The starting design is a helical minibinder of 81 residues, set against excinuclease ABC subunit C from Paenibacillus, possibly just one domain of it.

Target: MTNERIELQLRTLPAAPGVYLMKDAAGGVIYVGKSKNLQQRVRSYFHVSRHRSKKVERLAHNGKDLEIRRTDTEFEALMLECRLIQELKPIYNKKMKSPLGYVYLAICDTDGIWDLEVADVPDAPGTRQVYGPYSASRYAVEAAVQSVREALRIACSRPRSAPIGFPCLNHSLGLCLGACLGGEAVERNNRMMDRFTALLDGSDSSLREELERRMRDASERFDFEAAAKLRDALHAIDLFARQEEIAGFIEQNENFVVVERLSERETKWFILKRNTILYSEKVELLGESSQASMSLEMAEQTVVYLSQSSFLTGKPTRDEIDEARIIYRYLQSSDCRYAQIPQAWIDALDKARIAQLIEEIL

Starting design: GDDDDDEELAQIVKVILKNAADDNGDMTDNDVMFRMWFAAGDVDEARMDRILSFMLSVLYNNGGGLSDEAIDSEVDDFFSQ

Computed backbone of the complex, before any changes:
């Protein structure tokens, strides 16, 4: 019976982007997913469930309905998915946070010895500095931390709370500075950690320049394994620094007009600010509209929506960062073209300059 | 015998990984994990965590470029341990 209802919905699903909501028998949403092609995605999901029909019958016994919310673009599907998960907190989306939820990078102090750790919370006791949350998988973040530890020689194999007066295997292999030995080794370790935090904060690039030089030197002597390890550490540093970019993006509070071509005949456009889609419209490009006429109409709407909106400033919440990350990635993608609209032009109601910028991205 | 669950889980994992590889990058980590939980049901949480970590590592390291045969081999190796 439940399978028969799902089969009927599969036949009528649009081959379009959007969000799908799995519901239990009481109408509660248990999972939210998105796809570039709702029909294809939901069909592939149904194929998997046939292999385990007896085990999944408890879940399907409570599921009676599949709700679809079509969007014009994948970007809108991602934003809608994000907001629905935040609002509804479906049990299966929530469950996924445990192994692959957000993680933090923490600089911890244990008895004066600083260490780099992957953390589930930003405020554990002993935390000196925290970065994140990161959206990459915990596995990817742990691998990145290990690459950095090896490159910076801070890879300790023992708990720091139980120091031993003799070096461990990691120290003998050159993987750590030997902080467990005390004295100057602790000072060297903590200076390296200071350099690492300065690199992530953007205040001092000397450590990156050193790692890049070491990578080039390894390549010149044909030690490609060492060069690859240093490249992996540099990539990991970029992963950890991305949170600063997204927070900076939100704090800059910039105004964007964005266009995405849907087909030869249709374009979708957006007015974006911070973590928010303020306005969107799908427009047909049939040959009676000129670029200049469309650009002027978009400029008029841009002034209207950006003049009327009140935007909070200050430190972004986790939910705001999640939404802004989607916008930030979208603006950096090849899926759209955009213009950044100076706030001074909004304040001056300068539709003509705004229209000229918009015309350049059409 | 007591490995019958492993054979069933391996088949589920193979199907999900092949679907993710065929999906041209549209299937997210959440979609993969939900499909695994939905299909497998009553697997112990620690064991499920190991399976999910394996599945995501395969997709992360290979980016959807794996053939069906490579996926079968990776999964068989994982469940033989």
């Amino acid at each position: 019976m439940t399978n028969e209802r799902i089969e009927l919905q599969l036949r009528t699903l649009p081959a379009a982007p959007g969000v799908y909501l799995m519901k239990d028998a009481a109408g509660g949403v248990i999972y939210v997913g998105k796809s570039k092609n709702l029909q294809q995605r939901v069909r592939s999901y149904f194929h998997v469930s046939r292999h385990r029909s007896k085990k999944v019958e408890r879940l399907a016994h409570n599921g009676k309905d599949l709700e679809i919310r079509r969007t014009d673009t994948e970007f809108e599907a991602l934003m809608l998915e994000c907001r629905l998960i935040q609002e509804l907190k479906p049990i299966y989306n929530k469950k996924m946070k445990s192994p692959l939820g957000y993680v933090y990078l923490a600089i911890c102090d244990t008895d004066g010895i600083w260490d780099l750790e992957v953390a589930d919370v930003p405020d554990a006791p002993g935390t000196r500095q925290v970065y994140g949350p990161y959206s990459a998988s915990r596995y990817a973040v742990e691998a990145a931390v290990q690459s950095v530890r090896e490159a910076l020689r801070i890879a300790c194999s023992r708990p720091r709370s139980a120091p031993i007066g003799f070096p461990c295997l990691n120290h003998s292999l050159g993987l750590c500075l030997g902080a467990c030995l005390g004295g100057e080794a602790v000072e060297r370790n903590n200076r390296m950690m200071d350099r690492f935090t300065a690199l992530l904060d953007g205040s001092d690039s000397s450590l990156r320049e050193e790692l890049e030089r070491r990578m080039r030197d390894a390549s010149e002597r044909f030690d490609f394994e060492a060069a690859a390890k240093l490249r992996d550490a540099l990539h990991a540093i970029d992963l950890f620094a991305r949170q600063e970019e997204i927070a900076g993006f939100i704090e800059q509070n910039e105004n964007f007009v964005v266009v995405e071509r849907l087909s030869e005949r249709e374009t979708k456009w957006f007015i974006l600010k911070r973590n928010t889609i303020l306005y969107s419209e799908k427009v047909e490009l049939l040959g009676e509209s000129s670029q200049a006429s469309m650009s002027l109409e978009m400029a008029e709407q841009t002034v209207v929506y950006l003049s009327q909106s009140s935007f909070l400033t200050g430190k972004p919440t986790r939910d705001e960062i999640d939404e802004a990350r989607i916008i930030y990635r979208y603006l950096q993608s090849s899926d759209c073209r955009y213009a950044q609209i100076p706030q001074a032009w909004i304040d001056a109601l300068d539709k003509a300059r705004i229209a000229q910028l918009i015309e350049e991205i059409l | 015998g007591d490995d019958d669950d492993d054979e069933e889980l391996a088949q589920i994992v193979k199907v999900i990984l092949k679907n993710a590889a065929d999906d041209n990058g549209d299937m997210t980590d959440n979609d993969v994990m939900f499909r695994m939980w939905f299909a497998a049901g009553d697997v112990d949480e620690a064991r499920m965590d190991r399976i999910l970590s394996f599945m995501l590592s395969v997709l992360y390291n290979n980016g959807g470029g794996l053939s069906d045969e490579a996926i079968d081999s990776e999964v068989d190796d994982f469940f033989s341990q």

The binder's second helix forms the middle of the interface. Its F34, W37 and F38 lie against a largely nonpolar patch that includes target Y31, Y45, L59, Y92 and M96, with R35 alongside. Nearby, binder D23, D26 and D31 form salt bridges with target R41. All structures and effects described here come from a structural model and remain unverified predictions.

## Position 35

Q: What does R35M do in the second helix?

A: It is predicted to be strongly beneficial. The arginine hydrogen-bonded to target S44 and the R41 backbone, but put its positive charge beside that of R41. Methionine rests against target S44, Y45 and V48, so it probably relieves repulsion while suiting the nonpolar surface. The pose shifts, bringing binder I12 to target H51, N19 to target S44 and F38 to target M22. This variant becomes the working design.

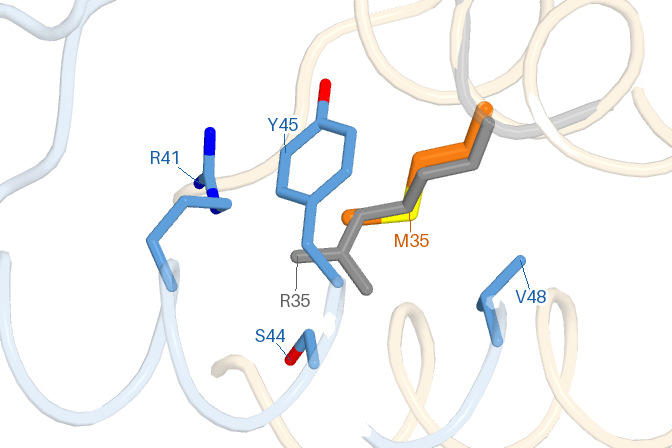
R35M, with the old side chain in gray, the new in orange, and target R41, S44, Y45 and V48 in blue. In every panel, a dashed line is a polar contact in that particular model; only those that persist from model to model count as bonds in the text.

## Positions 15, 34 and 39

Q: How do V15Q, in the first helix, and F34I and A39F, in the second, fare together?

A: They are predicted to be strongly deleterious, and the model cannot place the variant reliably. V15 lay against target H47, V48 and H51, while F34 nestled among target M22, Y31, Y45, Y92 and M96. Isoleucine may underfill that site, or phenylalanine may crowd the spot where A39 grazed the target. The working design stays.

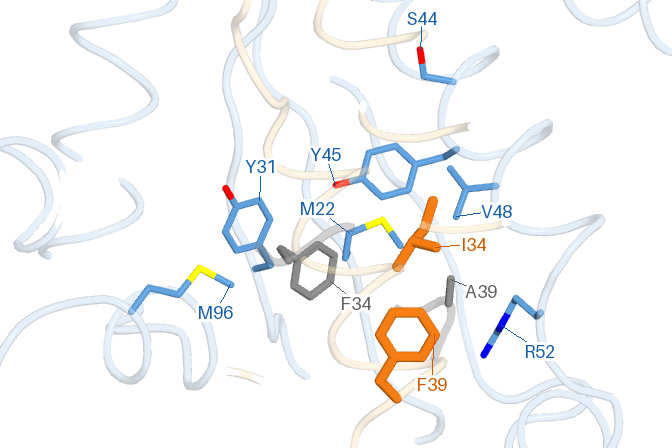
F34I and A39F laid onto the earlier pose, near target Y31, Y45, V48 and R52.

## Position 8

Q: What about E8L alone, early in the first helix?

A: The swap is predicted to be strongly deleterious and is dropped. The glutamate rested against target S53, and with leucine no dependable pose emerges. An acid may suit the neighborhood of target R52, but the modest old contact does not explain so large an effect.

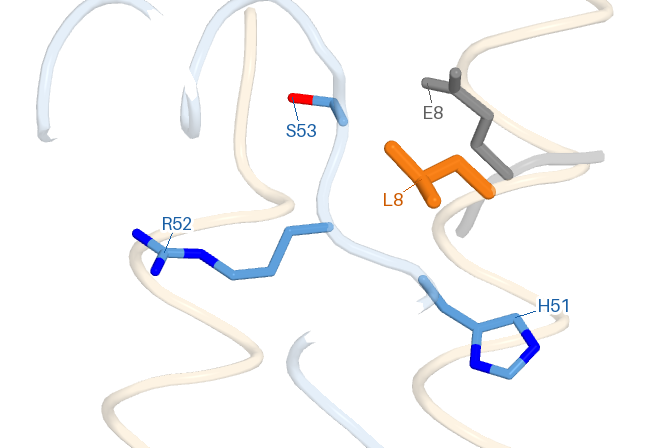
E8L laid onto the earlier pose, beside target H51, R52 and S53.

## Positions 26, 33 and 38

Q: What follows from D26A in the loop, with M33F and F38W in the second helix?

A: The combination is predicted to be neutral. Alanine gives up salt bridges to target K34 and R41, along with hydrogen bonds to target S35 and K36, but also removes a charge near target E74. F33 meets target M96 as methionine did. W38 keeps the phenylalanine's neighbors and adds a backbone hydrogen bond to target R52. Gains and losses may cancel, and none of these swaps is kept.

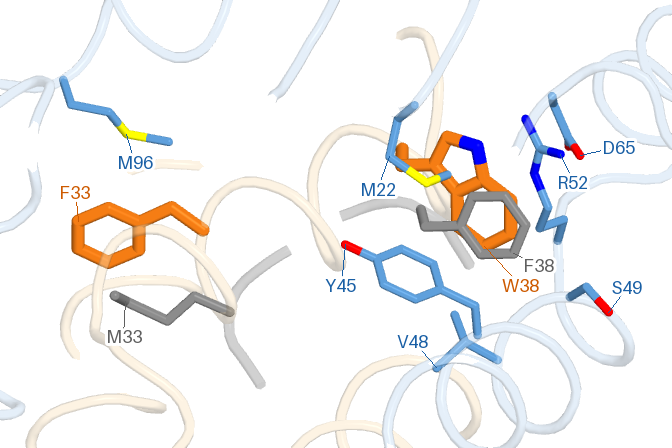
F38W and M33F with target M22, Y45, V48, R52 and M96.

## Position 11

Q: Does Q11S, in the first helix, change anything?

A: Its effect is predicted to be neutral. Glutamine leaned on target H51, whereas serine hydrogen-bonds to it, so either polar side chain seems acceptable. Elsewhere, binder Y60 loses touch with target Y139. The working design retains Q11.

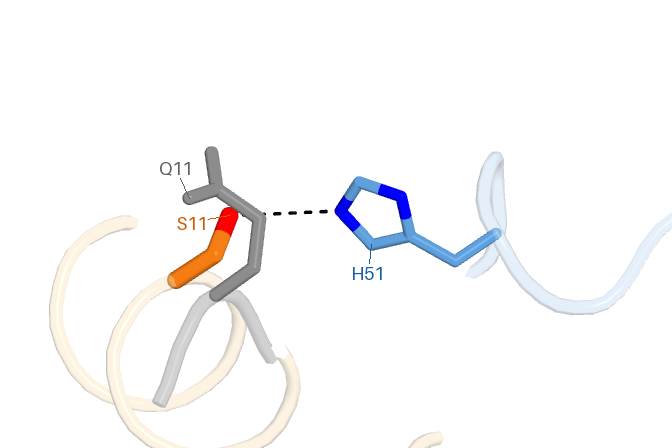
Q11S beside target H51.

## Positions 23, 38 and 39

Q: Where do D23H, F38I and A39W take the design?

A: This variant is predicted to be strongly deleterious and is set aside. Histidine loses the salt bridge to target R41. Isoleucine leaves the phenylalanine's site around target M22, Y45 and V48 and touches target Y92 instead. W39 gains contact with target V48 and S49, which apparently cannot compensate, though no single swap can be blamed.

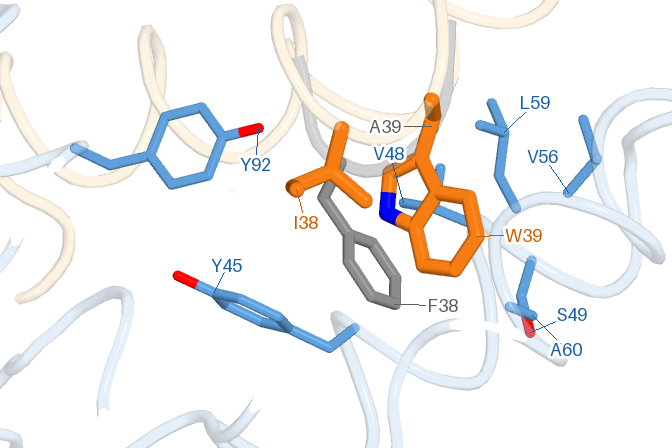
F38I and A39W among target Y45, V48, S49, L59 and Y92.

## Positions 5, 16 and 37

Q: What happens with D5E and I16T in the first helix, plus W37Q in the second?

A: Together they are predicted to be beneficial, and all three enter the working design. Position 5 has no lasting hold on the target with either acid. Threonine only brushes target V48, where isoleucine sat closely, and glutamine keeps the tryptophan's contact with target Y92. Binder F38 gains a backbone hydrogen bond to target K55, and A39 settles against target V48. Smaller side chains may let the second helix seat better, but the credit cannot be divided.

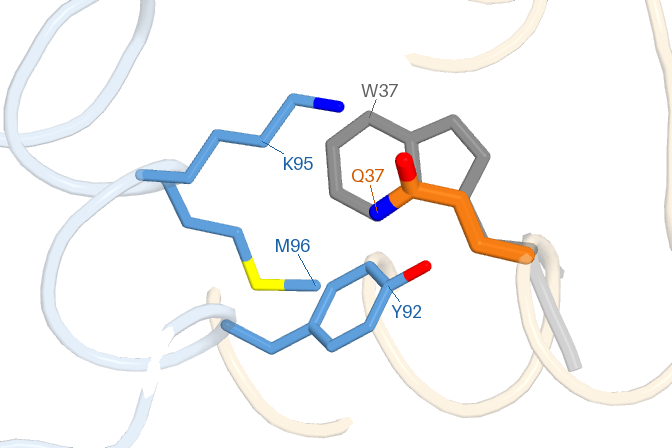
W37Q near target Y92, K95 and M96.

## Positions 27, 31 and 60

Q: How does the design respond to M27N in the loop, D31E in the second helix and Y60W in the third?

A: The set is predicted to be strongly deleterious, leaving the pose uncertain, and is discarded. D31 hydrogen-bonded to target Y20 and Y31 and paired with target R41. Glutamate keeps the charge but may be too long for that arrangement. Changing Y60, which lay against target Y139 and A140, or the lightly touching M27 could also contribute.

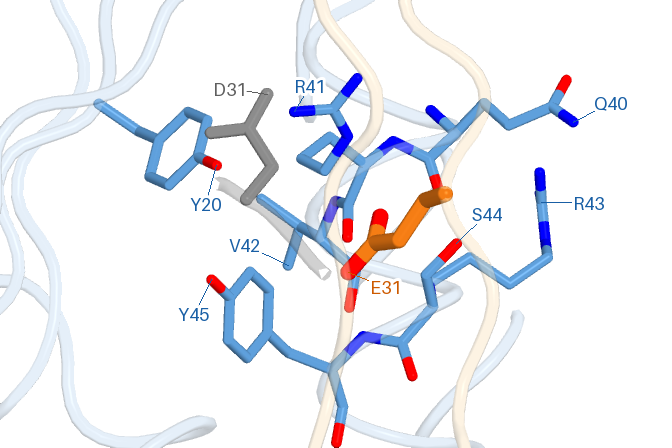
D31E laid onto the earlier pose, near target Y20, R41 and Y45.

## Positions 19, 56 and 60

Q: And N19L in the first helix, with L56F and Y60E in the third?

A: These swaps are predicted to be deleterious. Leucine still touches target S44 but cannot make the asparagine's hydrogen bond to its backbone. Glutamate loses the tyrosine's contacts with target Y139 and A140, and position 56 stays uninvolved. A new salt bridge from binder D42 to target R52 seems insufficient to offset this. The working design is unchanged.

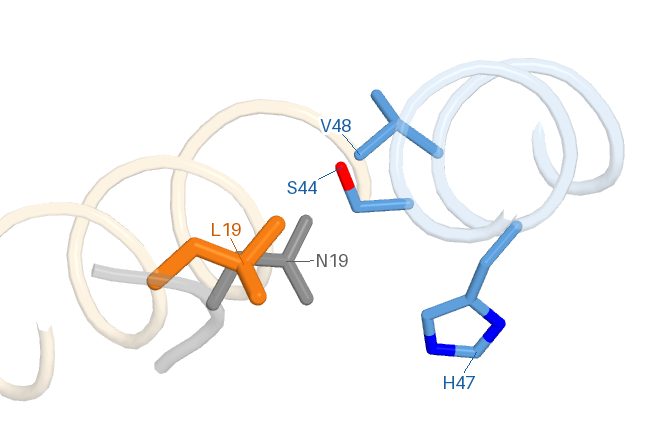
N19L beside target S44, H47 and V48.

## Positions 31, 37 and 38

Q: What comes of D31Q, Q37R and F38K, all in the second helix?

A: They are predicted to be strongly deleterious and are not kept. No trustworthy pose is found. Glutamine lacks the charge that paired D31 with target R41, and arginine adds positive charge where Q37 met target Y92. Lysine replaces a ring held by target M22, Y45 and L59, probably a poor setting for a charge.

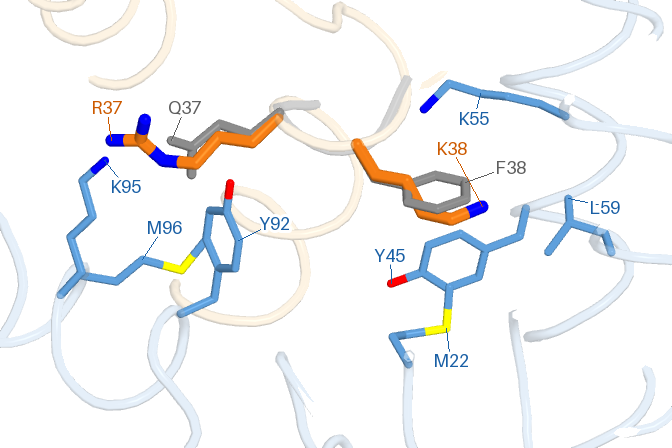
F38K and Q37R laid onto the earlier pose, near target M22, Y45, L59 and Y92.

## Positions 26, 30 and 34

Q: What is the effect of D26S with N30M and F34V?

A: The variant is predicted to be strongly deleterious, with no credible placement, so it is dropped. Serine cannot form the salt bridges of D26, though alanine there was tolerated alongside other swaps. Suspicion therefore leans toward N30M, which alters a residue against target Y31 and M96, or F34V, which again takes the ring from its nonpolar site.

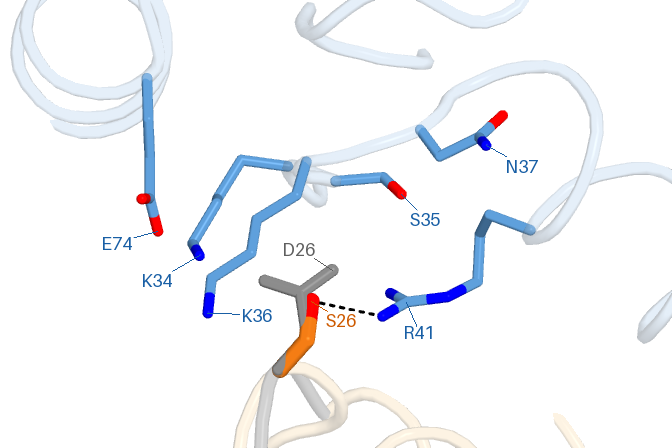
D26S with target K34, S35, K36, R41 and E74.

## Positions 27, 31 and 40

Q: How do M27I, D31G and A40G play out?

A: This trio is predicted to be strongly deleterious and is left behind. The binder adopts a different pose, in which I27 and G40 only skim the target. G31 loses the links to target Y20, Y31 and R41. That loss may unseat the binder, and glycines can also weaken a helix.

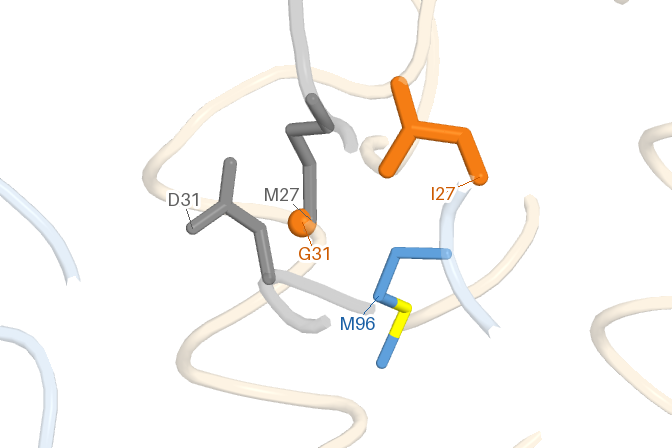
D31G and M27I, with the old binder laid onto the new pose, and target M96.

## Positions 8, 19 and 53

Q: What about E8D and N19G in the first helix, with S53R in the third?

A: The result is predicted to be deleterious. In the working design E8 now forms a salt bridge with target R52, which the shorter aspartate fails to keep. Glycine loses the hold of N19 on target S44. Binder S53 grazed target L100 and Y139, and arginine finds no regular partner. Binder F38 also loses target K55 and L59. These swaps are not adopted.

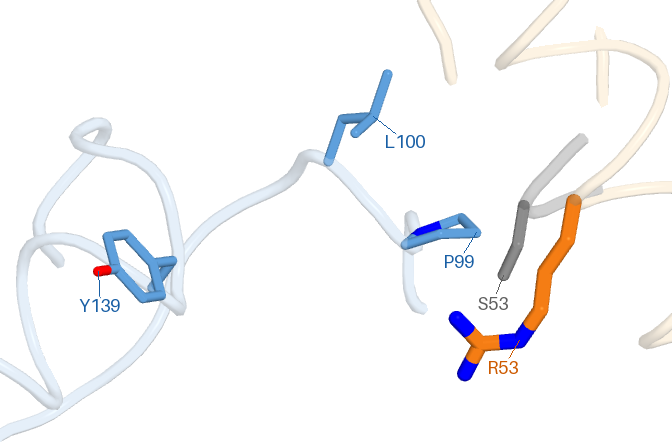
S53R near target P99, L100 and Y139.

## Position 27

Q: What does M27F do by itself in the loop?

A: It is predicted to be deleterious, so methionine stays. The ring lies against target R41, which methionine hardly reached, and binder Q11 and V15 gain contact with target H51. However, binder F38 loses its backbone hydrogen bond to target K55. Added contact in the loop may come at the expense of the second helix's fit.

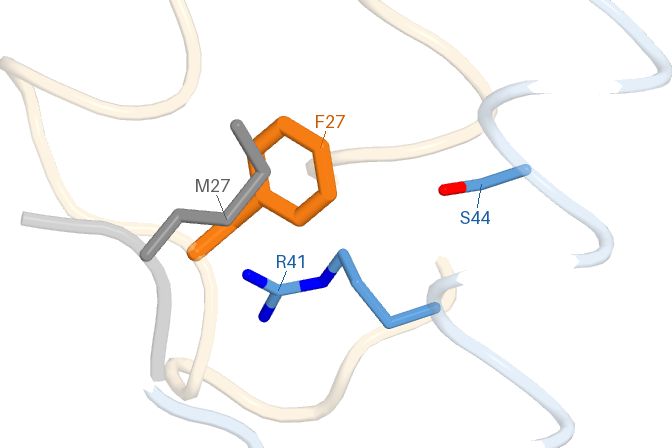
M27F beside target R41 and S44.

## What the predictions favor

The best design overall carries D5E, I16T, R35M and W37Q. It is predicted to be far better than the start, and its interface is modelled with confidence.

Final design: GDDDEDEELAQIVKVTLKNAADDNGDMTDNDVMFMMQFAAGDVDEARMDRILSFMLSVLYNNGGGLSDEAIDSEVDDFFSQ

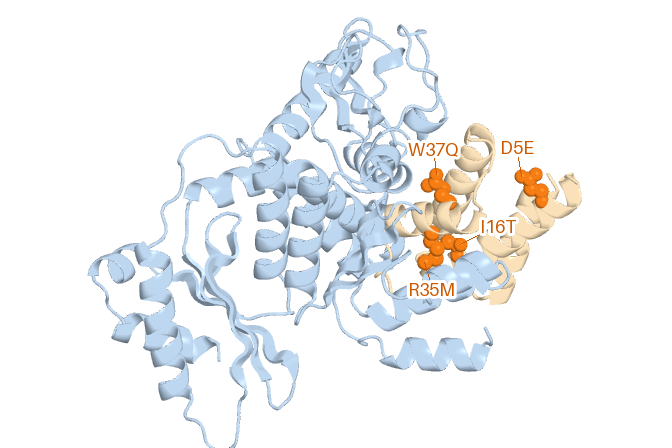
The final complex, target pale blue and binder pale orange, with side chains that differ from the start as orange spheres.

The clearest preferences come from single swaps. The predictions favor methionine over arginine at binder position 35, near target R41 and Y45, glutamate over leucine at 8, and methionine over phenylalanine at 27. Position 11 accepts glutamine or serine.

The combined swaps support more tentative advice. The predictions favor aromatic rings at binder positions 34 and 38, filling the patch around target M22 and Y45, while 37 needs no ring. They favor aspartate at 31 and 23 to pair with target R41, asparagine at 19 for the target S44 backbone, and tyrosine at 60 against target Y139. D26 appears more negotiable than its contacts suggest. They disfavor smaller or charged side chains at 34 and 38, bulk at 39, and any of the replacements tried for D31.